# Designing a nanobody against a TrmB domain protein

A lone arginine sits on a helix in a site whose other charged residues are acidic, interspersed with leucines and polar side chains. The site belongs to the target, a transcription regulator TrmB N-terminal domain-containing protein from Caldalkalibacillus. The binder is a nanobody (VHH), with three variable loops, CDR1 to CDR3, on a supporting framework. Every structure here is modeled, and every effect on binding is predicted rather than measured.

Target sequence: MPCTQPESFLSSTEIRFYLQALLDQPLTETELSKQVQHPLFKVRSTVRELARLGYVQQEEHVSLTEKGLTYLRGAQETQDT

Starting design: QVQLQESGGGLVQAGGSLRLSCAASGNTFGINNMGWYRQAPGKEREFVAGIRDVRTTYADSVKGRFTISRDNAKNTVYLQMNSLKPEDTAVYYCAAIDTRRLRLYWGQGTQVTVSS

Co-folded model of the target and the binder:
């Protein structure tokens, strides 16, 4: 069967965890590291992958995109069962 | 469902000040996260300032010059912009996240032009 979505080293659970942390407001990677309680090197690699997937905009502050919110909305709908 | 309307933009000389307003209307029940973004011609939209409850966050380029505040009774967020520079010239967009519906809302934008 053909693969219809890109490969990622992030699980859906980890993607949701990070995107939910950014719902409050955009955060620097240092602030996000404190929020999610992960070491900064992990946060940096995770943010880079989330940006590659189109879920965040990676600048001074990491912010959610509409695609990132759409991902969360899809995950939330499947979790309501 | 939620409509955001910006106001207060205009033309101002460098060193001057402007105060932007963004009023939220409609079904605002889940709106806890509001903020300002800006987009200059030929550039990507960038974060300027955000507010949730009493917590505020600013881009480094505006810290000390811009202040975000919120009047919860009016569902309105404000951006006081002082010591304006020509590089602050952009269309300023109000944004709000409905954290219950997981939806992002944008205003139509207001032009801020800072002349040297």
């Amino acid at each position: 069967m053909p693969c219809t979505q890109p490969e990622s080293f992030l699980s859906s659970t980890e993607i949701r965890f990070y995107l939910q942390a950014l719902l409050d407001q955009p955060l620097t990677e240092t602030e996000l590291s404190k929020q999610v309680q992960h070491p900064l090197f992990k946060v940096r690699s995770t943010v880079r992958e989330l940006a590659r997937l189109g879920y965040v905009q990676q600048e001074e502050h990491v912010s959610l995109t509409e695609k990132g919110l759409t991902y969360l909305r899809g995950a939330q709908e499947t979790q309501d069962t | 469902q939620v409509q955001l309307q910006e106001s207060g933009g205009g033309l101002v000389q460098a060193g001057g000040s402007l105060r932007l307003s963004c009023a939220a209307s409609g079904n605002t029940f889940g709106i806890n996260n509001m903020g300002w973004y800006r987009q200059a011609p030929g550039k990507e939209r960038e974060f300027v300032a955000g507010i949730r409850d009493v917590r505020t966050t600013y881009a480094d380029s505006v810290k000390g010059r811009f202040t975000i505040s919120r009047d919860n009774a009016k569902n309105t967020v404000y951006l006081q912009m002082n010591s304006l520079k020509p590089e602050d010239t952009a269309v300023y967009y109000c944004a709000a996240i409905d954290t219950r519906r997981l939806r992002l809302y944008w205003g139509q934008g207001t032009q801020v032009t800072v002349s040297s």

Residues are numbered sequentially along each chain, not by an antibody convention. In the starting model, CDR1 and CDR2 meet the target around L23 to Q25, framework residue F47 rests on target P26 and H61, and CDR3 lies along the helical stretch from target E66 to Q76. Each step makes one edit to the binder, starting from the best design so far.

## Step 1: N33F

By the model's reckoning, the N33F variant is a stronger binder than the starting design. In CDR1, N33 hydrogen bonds to the backbone of target L23 and D24. Phenylalanine gives up that bonding and lies against target Q25 and P26, while binder Y37 gains contact with target S63. Aromatic rings often pair well with proline, which may explain the gain. The edit is carried forward.

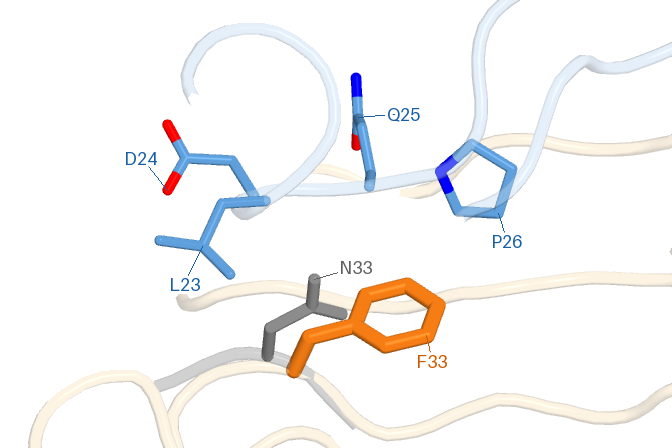
N33F, with the old side chain in gray, the new one in orange, and target L23, D24, Q25 and P26 in blue. The close-ups each come from a single predicted structure, whose polar contacts are dashed; only those that persist from model to model count as bonds in the text.

## Step 2: R103F

R103F probably impairs binding severely. Binder R103, in CDR3, rests against target R73 although both are positively charged. Phenylalanine would remove that repulsion, yet the variant cannot be placed reliably on the target, so there are no new contacts to explain the loss. R103 stays.

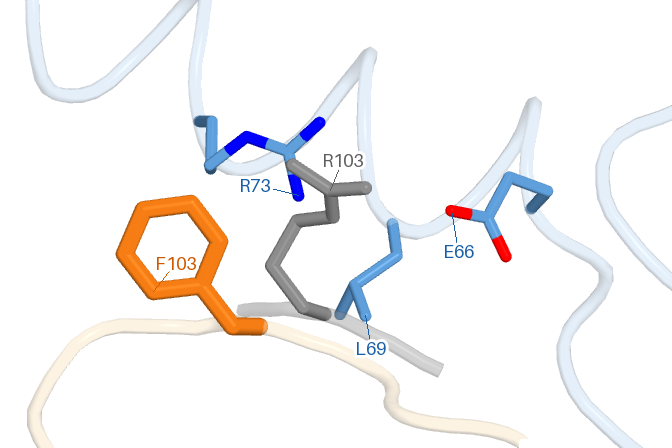
R103F, shown with target E66, L69 and R73.

## Step 3: A59L

If A59L goes ahead, the best design so far is expected to be outperformed as a binder. The small CDR2 residue A59 only grazes target E60 and H61, whereas leucine reaches far enough to rest against E60. Glutamate has a nonpolar stem beneath its charged tip, which plausibly offers leucine a surface to cover. The edit is kept.

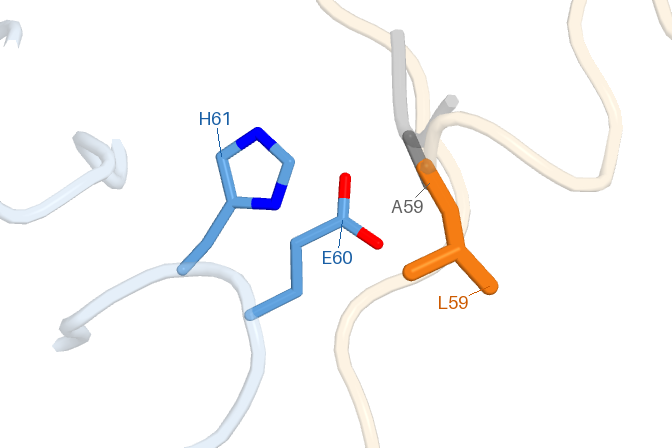
A59L beside target E60 and H61.

## Step 4: F33Y

F33Y likely makes a much poorer binder than the best design so far. Binder F33 now lies across target D24, Q25 and P26. Tyrosine keeps Q25 and P26 but loses D24, and binder Y37 comes away from target S63. The only chemical difference is a hydroxyl, which suggests that the ring's tip tolerates little extra size or polarity. F33 is retained.

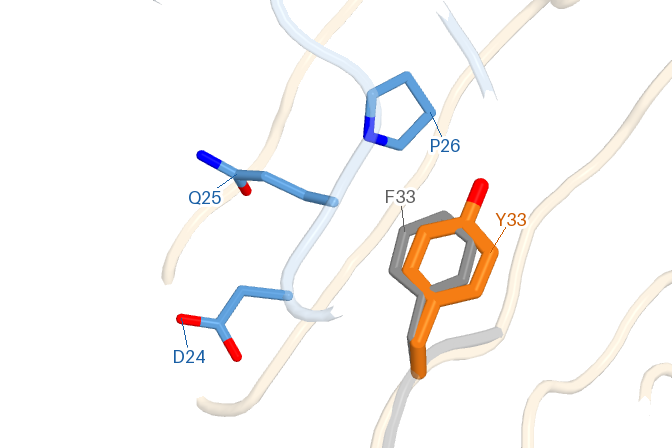
F33Y at the target loop of D24, Q25 and P26.

## Step 5: R103Y

R103Y is flagged as possibly leaving predicted affinity unchanged. Tyrosine replaces the like-charge pairing with target R73 by a neutral ring set against that arginine, but binder L104 loses contact with target E66. These effects may offset each other. The contacts do not explain why tyrosine is tolerated where phenylalanine is not. The edit is not adopted.

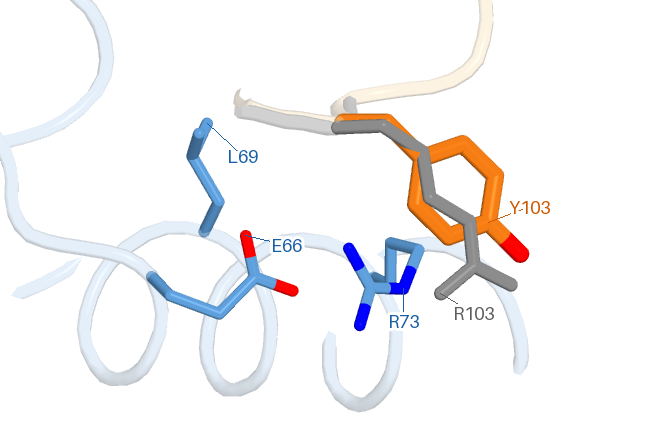
R103Y near target E66, L69 and R73.

## Step 6: F33L

Assuming the binder acquires F33L, the complex is predicted to be less stable. Leucine preserves the contacts that F33 makes with target D24 and Q25 but no longer covers P26. Hydrophobic character alone therefore seems insufficient in this part of CDR1, where the reach and flat face of the ring may matter. The design keeps F33.

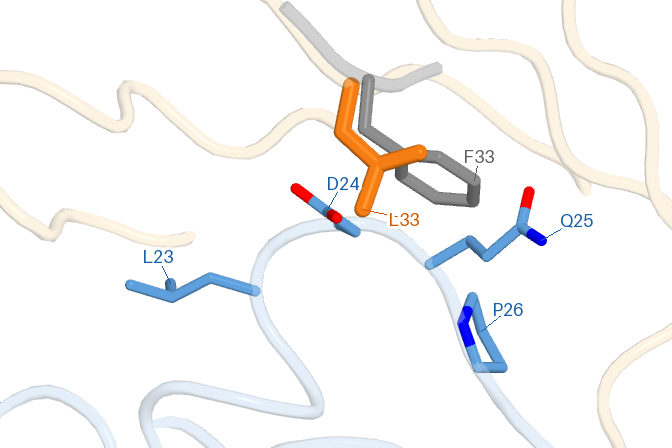
F33L with target L23, D24, Q25 and P26.

## Step 7: L104W

The model rates the L104W variant a far weaker binder than the best design so far. In CDR3, L104 nestles against target T65, E66 and L69, where a loop runs into a helix. With tryptophan, no dependable bound arrangement emerges. The double ring may be too large for the space, although no modeled contact confirms this. The edit is discarded.

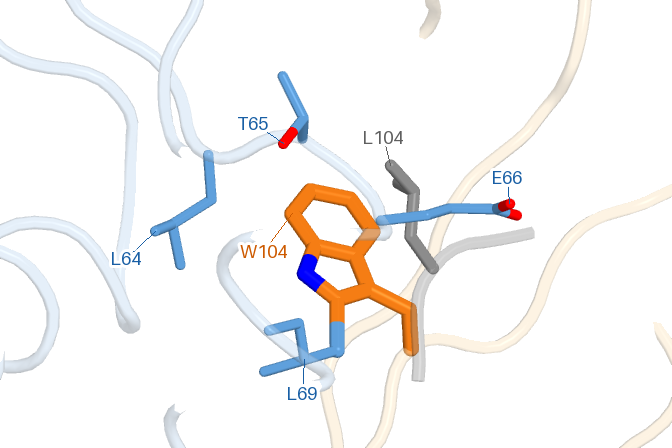
L104W alongside target L64, T65, E66 and L69.

## Step 8: F33I

F33I probably weakens binding by a wide margin. Whereas F33 spans target D24 to P26, the isoleucine variant has no trustworthy position on the target. Isoleucine branches next to the backbone, which may make it harder to accommodate than leucine, an isomer that incurs a smaller predicted loss. F33 remains.

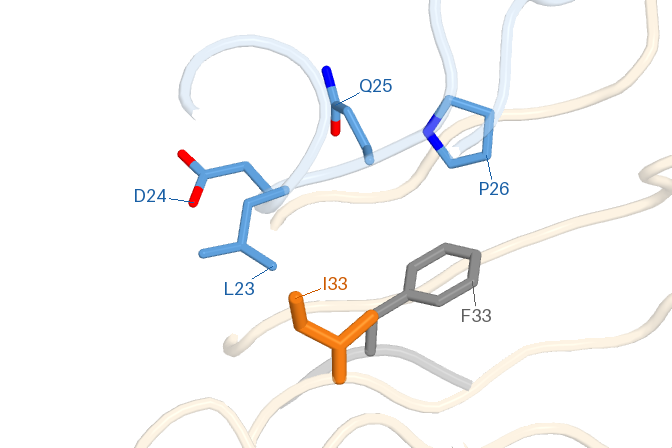
F33I, shown with target L23, D24, Q25 and P26.

## Step 9: R103L

If R103L goes ahead, the variant is expected to roughly match the best design so far as a binder. Leucine removes the positive charge near target R73 but makes only glancing contact with target L69 and R73. As with tyrosine, neutralizing this position brings no predicted benefit, so the repulsion may cost little to begin with. R103 is left in place.

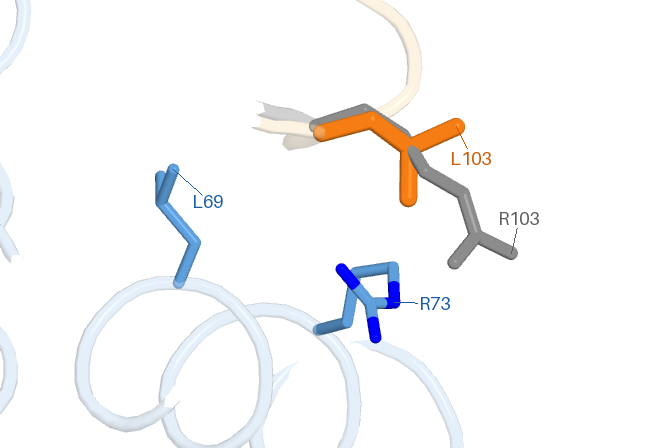
R103L beside target L69 and R73.

## Step 10: I97V

With I97V, the nanobody is likely a poorer binder than the best design so far. Both isoleucine and the shorter valine at this CDR3 position merely brush target L23. The difference appears elsewhere, as binder L104 loses contact with target E66. One inference is that I97 helps shape CDR3 and so positions other residues. The edit is dropped.

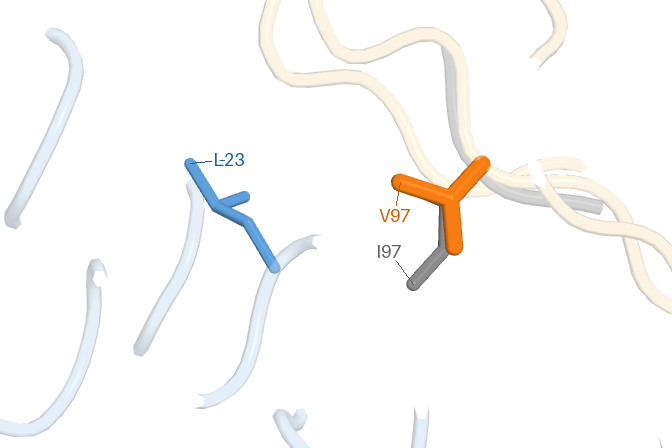
I97V near target L23.

## Step 11: L104H

L104H is flagged for a possible large loss of predicted affinity. Leucine's fit against target T65, E66 and L69 gives way to a complex too uncertain to interpret. Histidine is flat and polar, and is presumably a poor substitute for an aliphatic side chain beside target L69. L104 is retained.

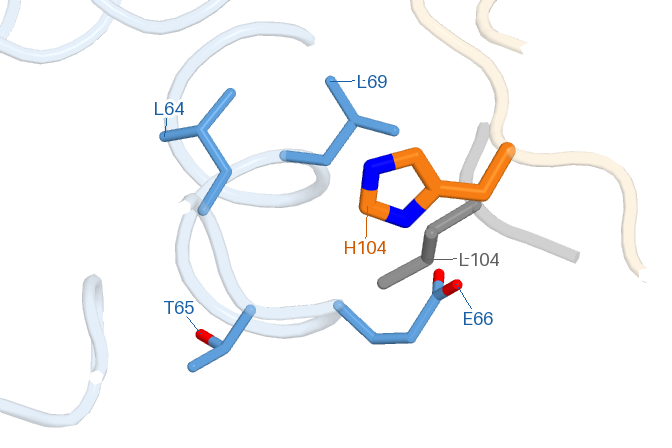
L104H with target L64, T65, E66 and L69.

## Step 12: T99R

Assuming the binder acquires T99R, the modeled complex becomes more stable. T99, in CDR3, hardly reaches target L23. The longer arginine lies against L23 and forms a salt bridge with target D24. Its hydrocarbon stem and positive tip appear well matched to a leucine and an aspartate that sit side by side. The edit is carried forward.

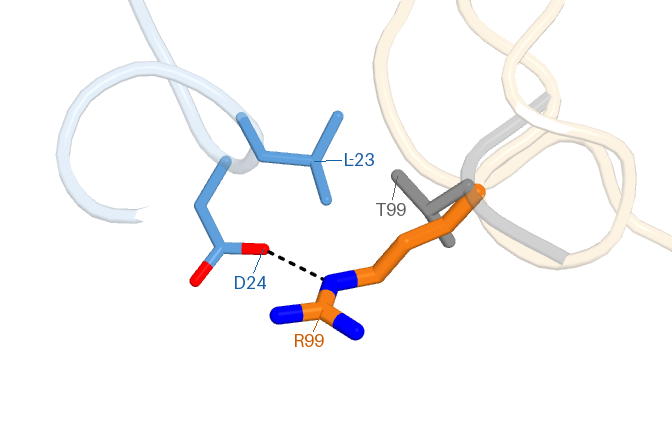
T99R beside target L23 and D24.

## Step 13: R52N

According to the model, the R52N variant binds more strongly than the best design so far. In CDR2, R52 leans on target D24, but without the salt bridge it has in the starting design. Asparagine instead hydrogen bonds to the D24 backbone. With binder R99 now pairing with the aspartate's charge, a short neutral partner may suit better than another arginine. The edit is kept.

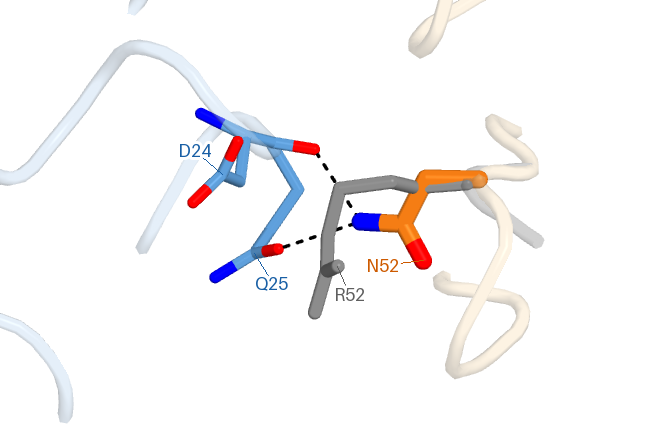
R52N next to target D24 and Q25.

## Step 14: I97F

I97F probably impairs binding. Binder I97 only skims target L23 and L64, while phenylalanine presses against target L23 and L69. At the same time, binder F33 loses target D24 and binder L104 loses target T65. The ring seems to gain its own contacts by disturbing the fit elsewhere. I97 stays.

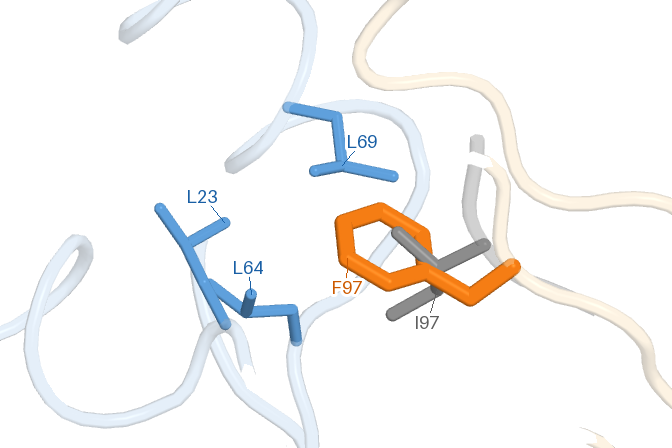
I97F among target L23, L64 and L69.

## Step 15: L59A

If L59A goes ahead, predicted binding stays about level with that of the best design so far. This reversal of step 3 trades leucine's contact with target E60 for a faint touch on E60 and H61. Binder F47 gains a backbone hydrogen bond to target E59, and binder E46 replaces E44 as the like charge near E59. The new bond may compensate, or leucine may matter less after the intervening edits. L59 is retained.

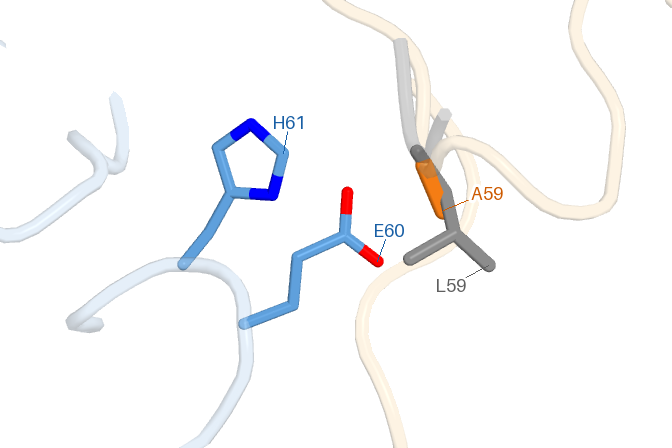
L59A, shown with target E60 and H61.

## Step 16: I97D

I97D likely yields a far poorer binder than the best design so far. Isoleucine sits at the fringe of target L23 and L64, and the aspartate variant has no credible docked structure. A negative charge is probably costly in these nonpolar surroundings, and it could also upset the shape of CDR3. The edit is discarded.

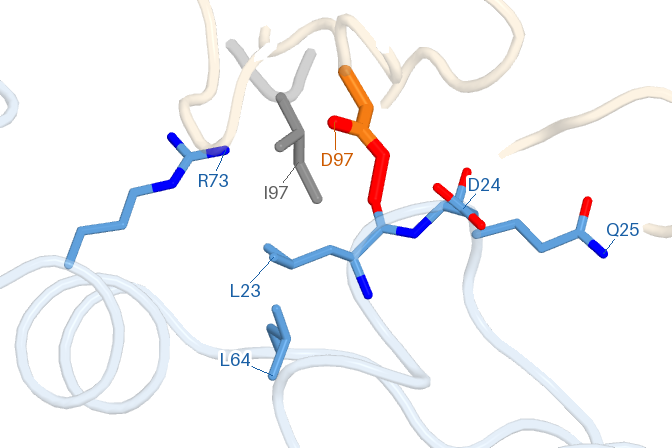
I97D with target L23, D24, Q25, L64 and R73.

## Step 17: L104H

L104H, now made in a design carrying R99 and N52, is again flagged for a possible large drop in predicted affinity. This time the complex can be interpreted: histidine keeps leucine's contact with target L69 but loses T65 and E66. Binder Y37 also loses a hydrogen bond to target S63, and binder R99 leaves target L23. Binder L102 gains contact with target Q76, apparently too little to offset the wider loosening. L104 remains.

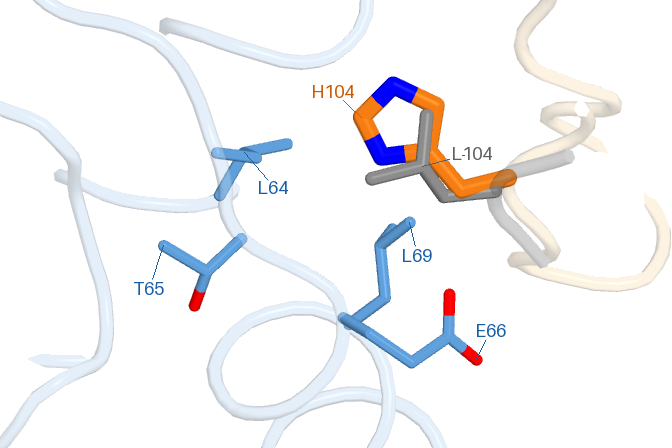
L104H alongside target L64, T65, E66 and L69.

## Step 18: F33N

Assuming the binder acquires F33N, the complex is expected to be less stable. The restored asparagine hydrogen bonds to the backbone of target L23 and still contacts D24, but it gives up the ring's hold on Q25 and P26. Binder Y37 also loses its hydrogen bond to target S63. In agreement with step 1, covering this loop appears more useful at position 33 than bonding to the backbone. F33 is kept.

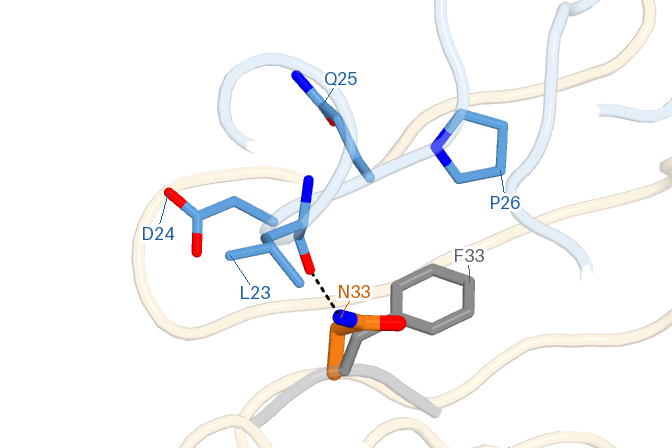
F33N near target L23, D24, Q25 and P26.

## Step 19: L104P

By the model's estimate, the L104P variant is a much weaker binder than the best design so far. Proline still meets target E66 and L69 but not T65, and binder Y37 loses both its hydrogen bond and its packing with target S63. Proline is shorter than leucine and constrains the backbone, so it may shift CDR3 and the seating of the framework. The edit is not adopted.

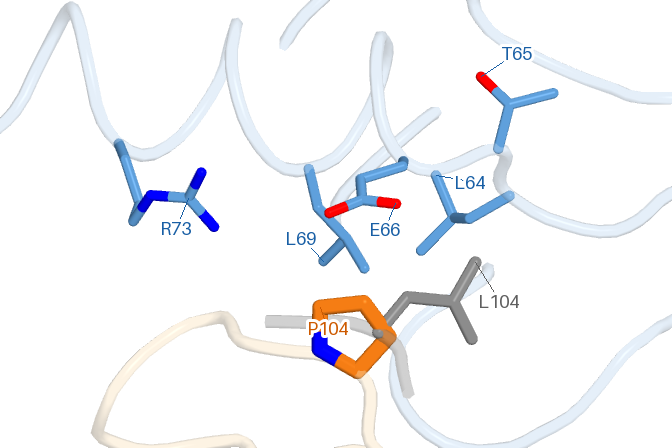
L104P with target L64, T65, E66, L69 and R73.

## The final design and what the target favors

The best design overall is the one from step 13, carrying N33F, R52N, A59L and T99R. It is predicted to bind far better than the starting design, and its interface is modeled with confidence.

Final design: QVQLQESGGGLVQAGGSLRLSCAASGNTFGINFMGWYRQAPGKEREFVAGINDVRTTYLDSVKGRFTISRDNAKNTVYLQMNSLKPEDTAVYYCAAIDRRRLRLYWGQGTQVTVSS

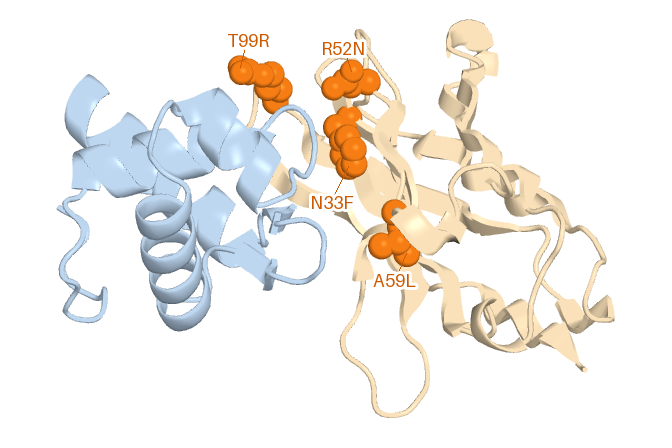
The whole final complex, with the target in pale blue, the binder in pale orange, and side chains that differ from the start as orange spheres.

Around target L23 to P26, the predictions favor phenylalanine at binder position 33 to cover the loop, arginine at 99 to lie on L23 and pair with D24, and, alongside that arginine, asparagine at 52 to bond to the D24 backbone. Against target T65, E66 and L69, they favor leucine at 104. Isoleucine is preferred at 97, perhaps as a support for CDR3. Leucine at 59 helps at first but later appears dispensable.

Other binder residues contribute contacts that no edit tests directly. L102 lies among target L23, L69, L72 and R73. In the framework, Y37 meets target S63, F47 covers target P26 and H61, and R45 and D60 make backbone hydrogen bonds with target Q57 and E60, respectively.

The predictions disfavor tyrosine, leucine, isoleucine or asparagine at binder position 33; tryptophan, histidine or proline at 104; and valine, phenylalanine or aspartate at 97. Removing the like charge at 103 brings no predicted gain with tyrosine or leucine, and a large loss with phenylalanine. Overall, the models favor side chains that suit their own patch of the target while leaving the neighboring contacts intact.